Scientist: The target is a copper-binding protein from candidate phyla bacteria.

Its sequence is: MRRPAALLLLVLTAGPLSAHAQPPRWRGTGVVVALLPAPSSLHATRPVVVLDHEPIAGLMDERMSMPFIAASADLFRGIAVGDRVVFALAETPDALLVVSLERRSP

The starting binder is: MSEEEKKEKILRRFAKFIARQLFGKAEAEELEEKQEEIYEVAKEFPIPISQEELFKIIELLIEKGILPPPPQ

Backbone model:
């Protein structure tokens, strides 16, 4: 049985996130504005990605630059400021998390 | 809905998401308070909120004591 990267995001549910294991509720596209490992001015303990995102259906009807808490700093591997990305958001009781972040090929 | 009502709706949603991201462990009453405080700052900015405008909003929130200063 193959376990793609998306299944790894779901498998994070077997550890500290078992009570918060949730499929992504929203998908979006945007440009990476900042990649902020903790600590940063935006969050003392959790990694943050700032995205200049296209409208996100069901969440935000406008293009915006917004900070998102990332589920793990590991999501930043291979990602640089200025990259166009596809991302997924999952809702947890205490945060809206980016749970996948992938560079779009041109 | 007027353009001004549309902007307010968008910026209140923006403030809600910012508050949740920055104060997500706060009690519901404090979270609502933070949403309103963030909206009062953000309402002076045009939509869409650009990268530069986002960081100006964050700086103003720190200056006004709404957001704690950056960690060491």

Colleague: All structures and binding changes here are computed by a model, not measured.

Scientist: What happens with lysine in place of Gly24, in a binder loop?

Colleague: Computed binding goes down. Gly24 only grazes the target's Asp94, and the variant has no reliable predicted pose. The loop may need glycine's flexibility or small size.

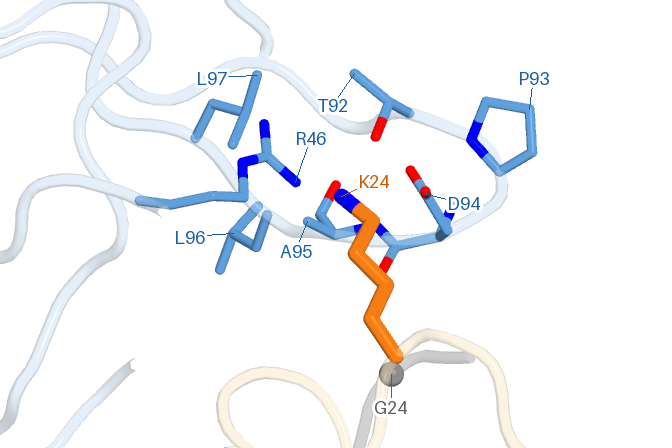
Lysine in place of Gly24, overlaid on the earlier pose near target Pro93 and Asp94, with the old residue gray, the new one orange and target residues blue. Here and below, any dashes link polar atoms that lie close in one sampled model; only those that persist from model to model count as bonds in the text.

Scientist: And alanine in place of Pro71, in the binder's tail?

Colleague: Predicted binding is about the same. Proline rests against the target's Ala44, while alanine makes no lasting contact, so that touch seems to matter little. The starting design remains the incumbent.

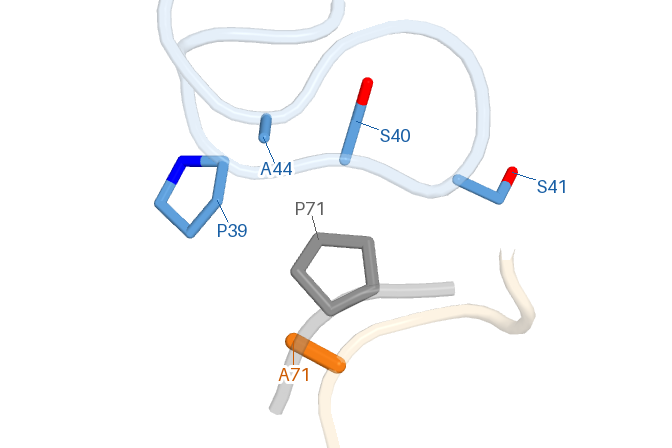
Alanine in place of Pro71, near target Ser41 and Ala44.

Scientist: Next door, what about valine in place of Gln72?

Colleague: The model sees essentially no change. Neither residue settles against the target from this end of the chain, and Gln72 stays.

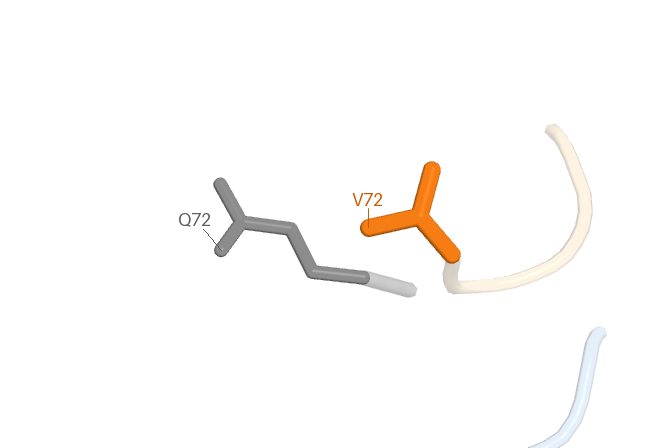
Valine in place of Gln72, with no target residue close enough to draw.

Scientist: How does glutamine in place of Phe14 fare, in the binder's first helix?

Colleague: It is predicted to weaken binding. The phenylalanine ring lies against the target's Met66, and with glutamine the model cannot place the binder with confidence. A polar amide is probably a poor partner for that greasy methionine.

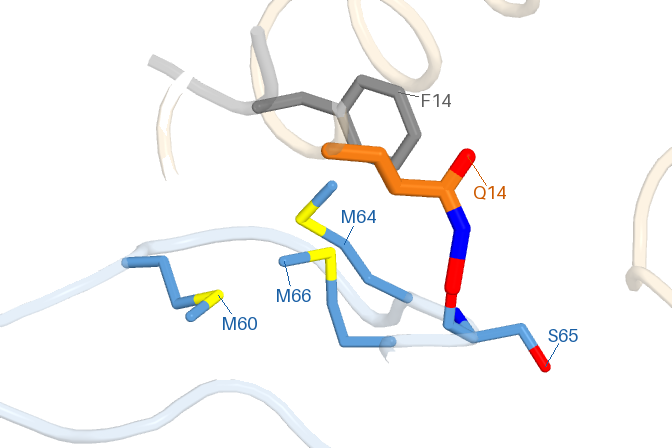
Glutamine in place of Phe14, near target Met60, Met64 and Met66.

Scientist: What about glycine in place of Leu67, in the loop after the binder's third helix?

Colleague: That is computed to be unfavorable. The variant's pose is uncertain, and contacts don't explain the loss, since Leu67 has no steady partner on the target. It may support the binder's own fold.

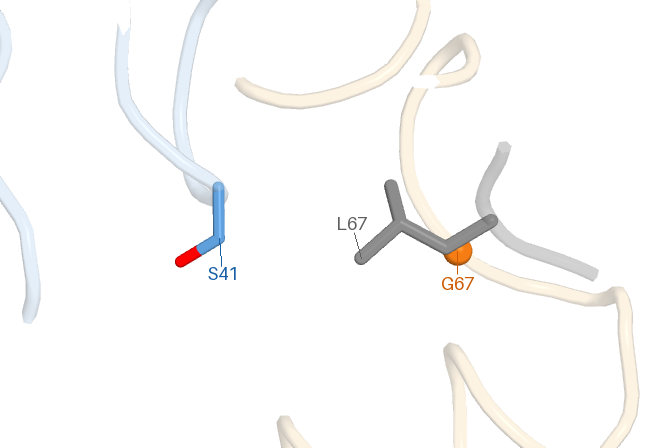
Glycine in place of Leu67, overlaid on the earlier pose near target Ser41.

Scientist: Back in the first helix, what does alanine in place of Gln21 do?

Colleague: Computed binding goes down sharply. Gln21 makes a hydrogen bond to the backbone of the target's Leu96, which alanine's methyl group cannot do. No dependable pose remains, suggesting that the glutamine helps anchor the helix.

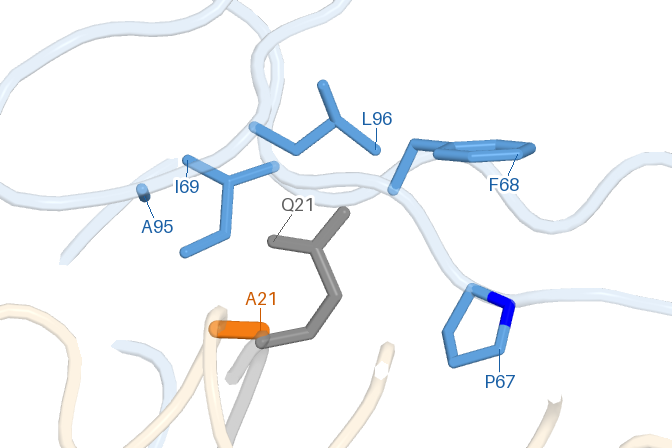
Alanine in place of Gln21, near target Pro67, Phe68 and Leu96.

Scientist: And proline in place of Ile49, in the loop before the third helix?

Colleague: The variant is less likely to bind, by the model, and its placement is unclear. Ile49 lies against the target's Met64 and pairs backbone to backbone with its Ser65. Proline lacks an amide hydrogen and restricts the chain, which could spoil that strand pairing.

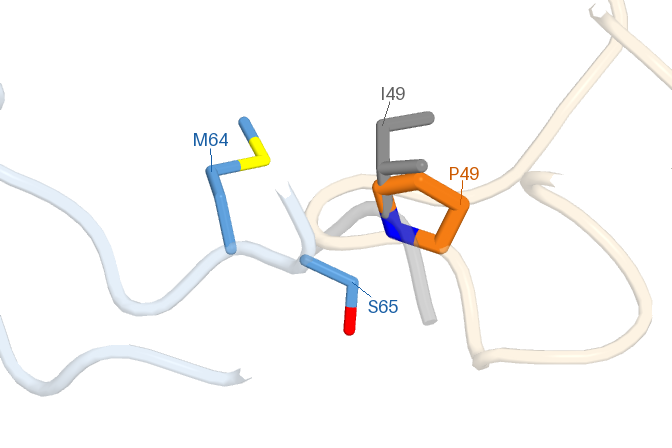
Proline in place of Ile49, overlaid on the earlier pose near target Met64 and Ser65.

Scientist: This round combines tryptophan in place of Ile10 with valine in place of Phe17, both in the first helix. What follows?

Colleague: Together they are predicted to weaken binding. Ile10 contacts the target's Glu62 and Met64, and Phe17 its Met66 and Leu96, whereas the variant finds no convincing fit. Tryptophan may crowd its site or valine may leave a gap, but their effects cannot be separated.

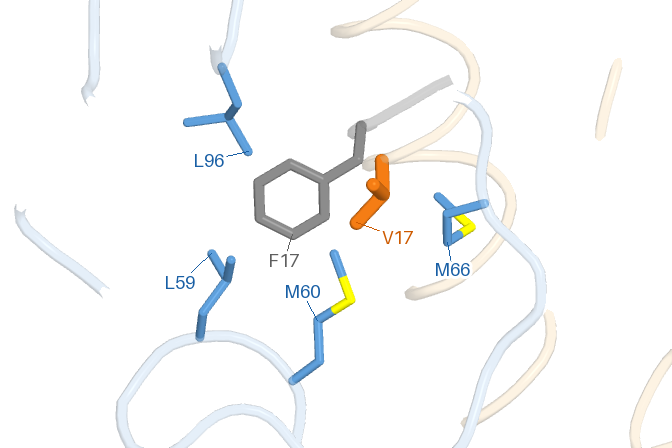
Valine in place of Phe17, near target Leu59, Met66 and Leu96.

Scientist: What about glutamate in place of Ile10, alone?

Colleague: Computed binding falls, and the pose becomes unreliable. The substitution would put a negative charge beside the target's Glu62 and take a nonpolar partner from its Met64, either of which might be costly.

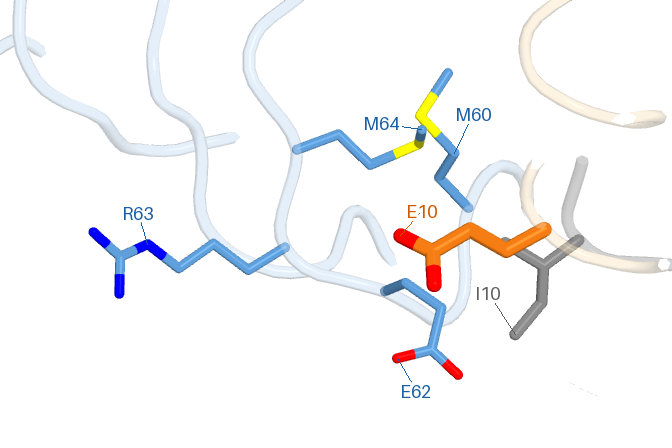
Glutamate in place of Ile10, near target Glu62 and Met64.

Scientist: Suppose the binder has isoleucine in place of Phe14 and, in the third helix, tryptophan in place of Leu54?

Colleague: The pair is computed to be strongly unfavorable. Both original residues touch the target's Met66, and Leu54 also meets its Pro67. The variant cannot be placed reliably, perhaps because the packing around Met66 is disrupted, though neither substitution can be blamed individually.

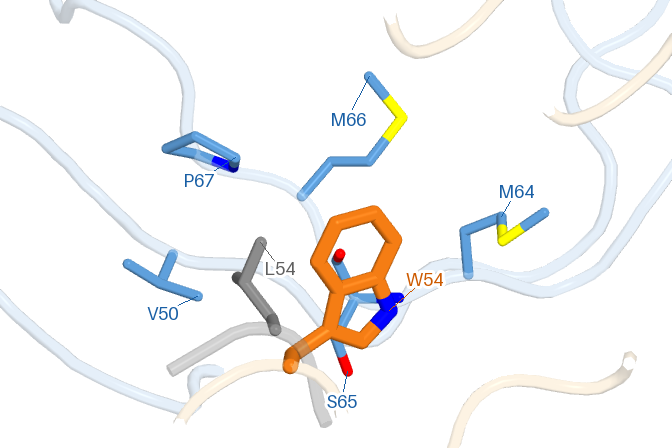
Tryptophan in place of Leu54, overlaid on the earlier pose near target Met66 and Pro67.

Scientist: Further along the third helix, how does arginine in place of Ile62 do?

Colleague: Computed binding goes up by a large margin, and this becomes the incumbent. Ile62 has no stable contact with the target, but arginine hydrogen bonds to the backbone of the target's Ser41. Its length and hydrogen-donating tip probably let it engage a loop that isoleucine cannot.

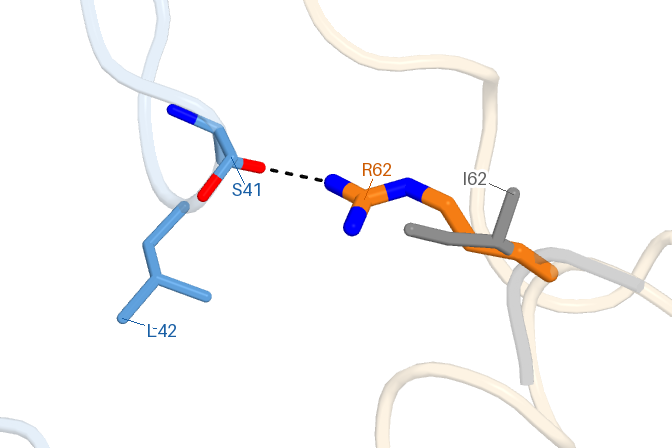
Arginine in place of Ile62, near target Ser41 and Leu42.

Scientist: With Arg62 carried forward, what about aspartate in place of Gln51, early in that helix?

Colleague: Predicted binding holds level, so Gln51 stays. Both residues lean on the target's Val33 and hydrogen bond through their own backbone to its Ser65, consistent with the lack of change.

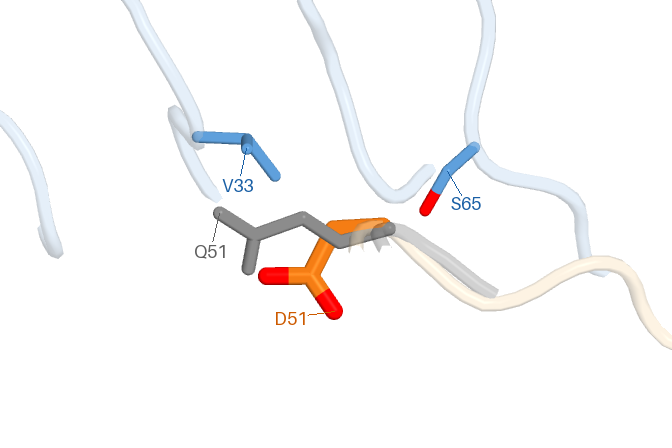
Aspartate in place of Gln51, near target Val33 and Ser65.

Scientist: And tryptophan in place of Gln21?

Colleague: By the model, that variant is far less likely to bind. In the incumbent, Gln21 both touches the target's Leu96 and bonds to its backbone, while tryptophan yields no trustworthy pose. With alanine also faring badly, the site seems to need glutamine's particular reach and polar tip.

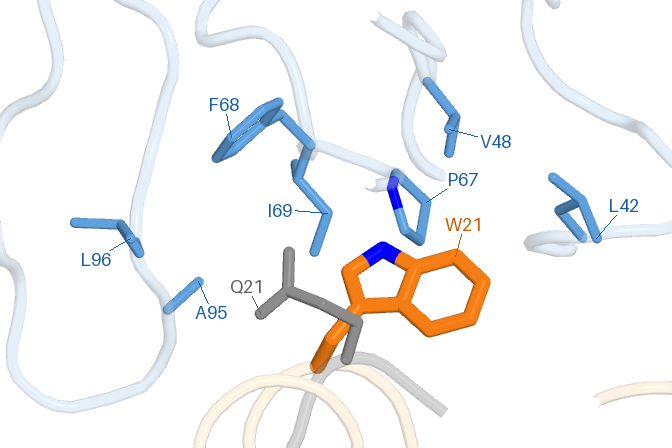
Tryptophan in place of Gln21, near target Pro67, Phe68 and Leu96.

Scientist: What does methionine in place of Phe14 give?

Colleague: It is predicted to weaken binding greatly. The ring that meets the target's Met66 is gone, and the binder's position becomes uncertain. Methionine is nonpolar too, so a flat, rigid ring probably matters beyond greasiness alone.

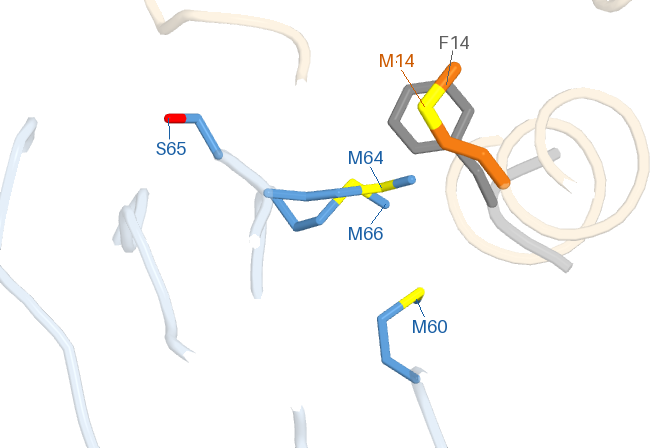
Methionine in place of Phe14, near target Met60, Met64 and Met66.

Scientist: And tyrosine in place of Phe14?

Colleague: Computed binding is about unchanged, and the incumbent keeps Phe14. Tyrosine retains the contact with the target's Met66, adds its Met60 and Met64, and hydrogen bonds to its Ser65 backbone. The binder's Ile47 also picks up the target's Glu62. The cost of burying a hydroxyl may offset these additions.

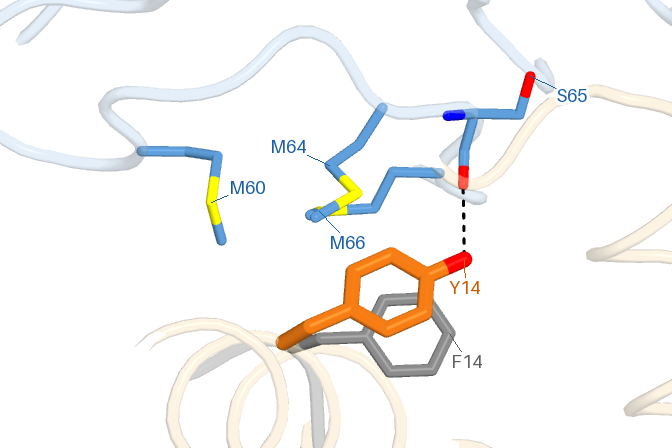
Tyrosine in place of Phe14, near target Met60, Met64, Ser65 and Met66.

Scientist: How about alanine in place of Gln51?

Colleague: That is computed to be favorable, and Ala51 joins Arg62 in the incumbent. The contact with the target's Val33 and the backbone bond to its Ser65 both persist, so contacts don't explain the gain. Alanine may steady the helix or fit with less polar bulk than glutamine or aspartate.

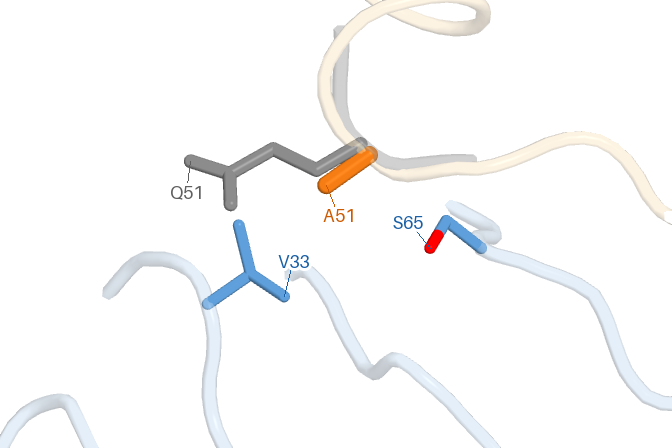
Alanine in place of Gln51, near target Val33 and Ser65.

Scientist: With Ala51 present, what does tyrosine in place of Phe14 do?

Colleague: Again the prediction hardly moves, and Phe14 stays. Tyrosine makes the same wider contacts with the target's methionines and Ser65, and the binder's Ile47 again meets the target's Glu62. This time the binder's Arg13 loses its salt bridge to the target's Asp61. Either ring appears to serve.

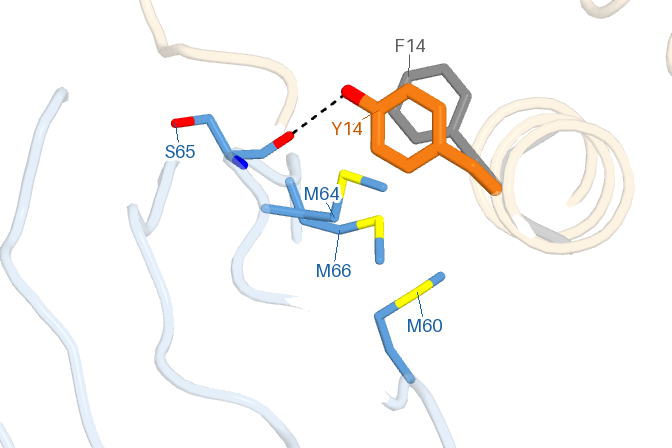
Tyrosine in place of Phe14, beside target Met60, Met64, Ser65 and Met66.

Scientist: What about asparagine in place of Ile49?

Colleague: Computed binding drops steeply. Where isoleucine has packing against the target's Met64 and a backbone bond to its Ser65, asparagine only brushes those residues and Arg63. The binder's Pro48 takes over both interactions and leaves the target's Arg63. The loop seems to slip without a suitable nonpolar side chain at position 49.

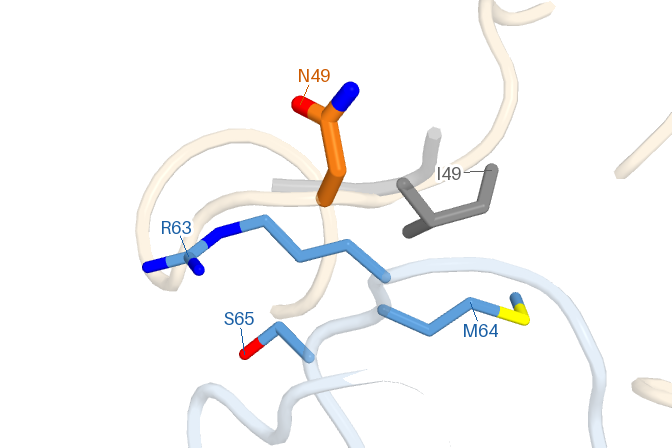
Asparagine in place of Ile49, near target Arg63, Met64 and Ser65.

Scientist: This round has asparagine in place of Phe17 and leucine in place of Ile18, in the first helix. How does it fare?

Colleague: The pair is predicted to strengthen binding greatly, and both enter the incumbent. Asn17 keeps phenylalanine's contacts with the target's Met66 and Leu96, and also touches its Leu59 and hydrogen bonds to that residue's backbone. Leu18 keeps the target's Pro67 and adds its Met66. Elsewhere, the binder's Gln21 gains packing with the target's Pro67 and Phe68, and the binder's Arg13 meets the target's Leu59 but loses the bridge to Asp61. The helix may sit more snugly, though neither substitution can take the credit alone.

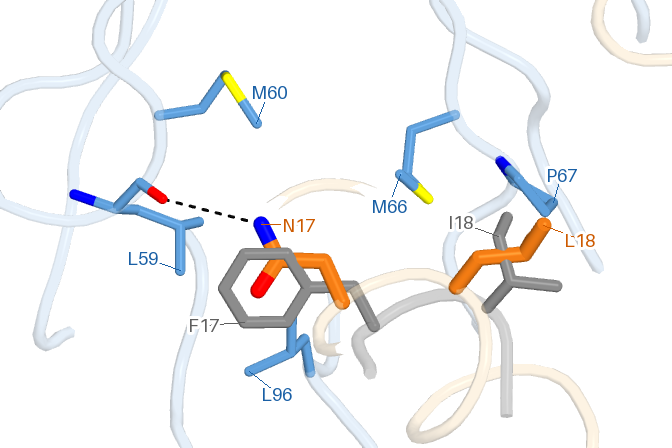
Asparagine in place of Phe17 and leucine in place of Ile18, near target Leu59, Met66, Pro67 and Leu96.

Scientist: Which design ranks highest overall?

Colleague: The one with Asn17, Leu18, Ala51 and Arg62. Its computed binding is far above the starting design's, and its interface is predicted with confidence.

Its sequence is: MSEEEKKEKILRRFAKNLARQLFGKAEAEELEEKQEEIYEVAKEFPIPISAEELFKIIELLREKGILPPPPQ

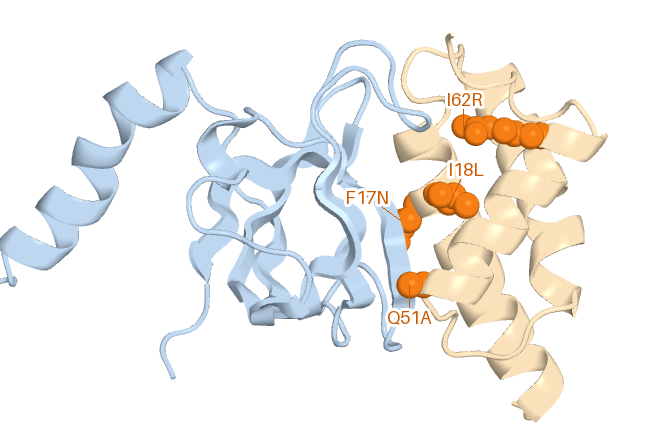
The whole final complex, with the target pale blue, the binder pale orange and side chains that differ from the start as orange spheres.

Scientist: So what does this target want from a binder?

Colleague: The predictions favor nonpolar cover for the target strand bearing Met64, Met66 and Pro67. On the binder, that means phenylalanine or tyrosine at 14, leucines at 18 and 54, and isoleucine at 49, whose backbone pairs with the target's Ser65. The evidence for the leucines comes only from contacts and paired substitutions. A small alanine suits position 51, against the target's Val33.

Around that core, they favor side chains that hydrogen bond to the target's backbone: the binder's Gln21 to Pro67 and Leu96, its Arg62 to Ser41, and its Asn17, in company with Leu18, to Leu59.

They disfavor glutamine or methionine at binder position 14, alanine or tryptophan at 21, proline or asparagine at 49, and glutamate at 10, as well as the pairings that put tryptophan at 10 or 54. The binder's Gly24 and Leu67 look worth keeping despite little or no contact, while positions 71 and 72 tolerate the substitutions tried. As Tyr14 shows, extra contacts alone need not raise predicted binding.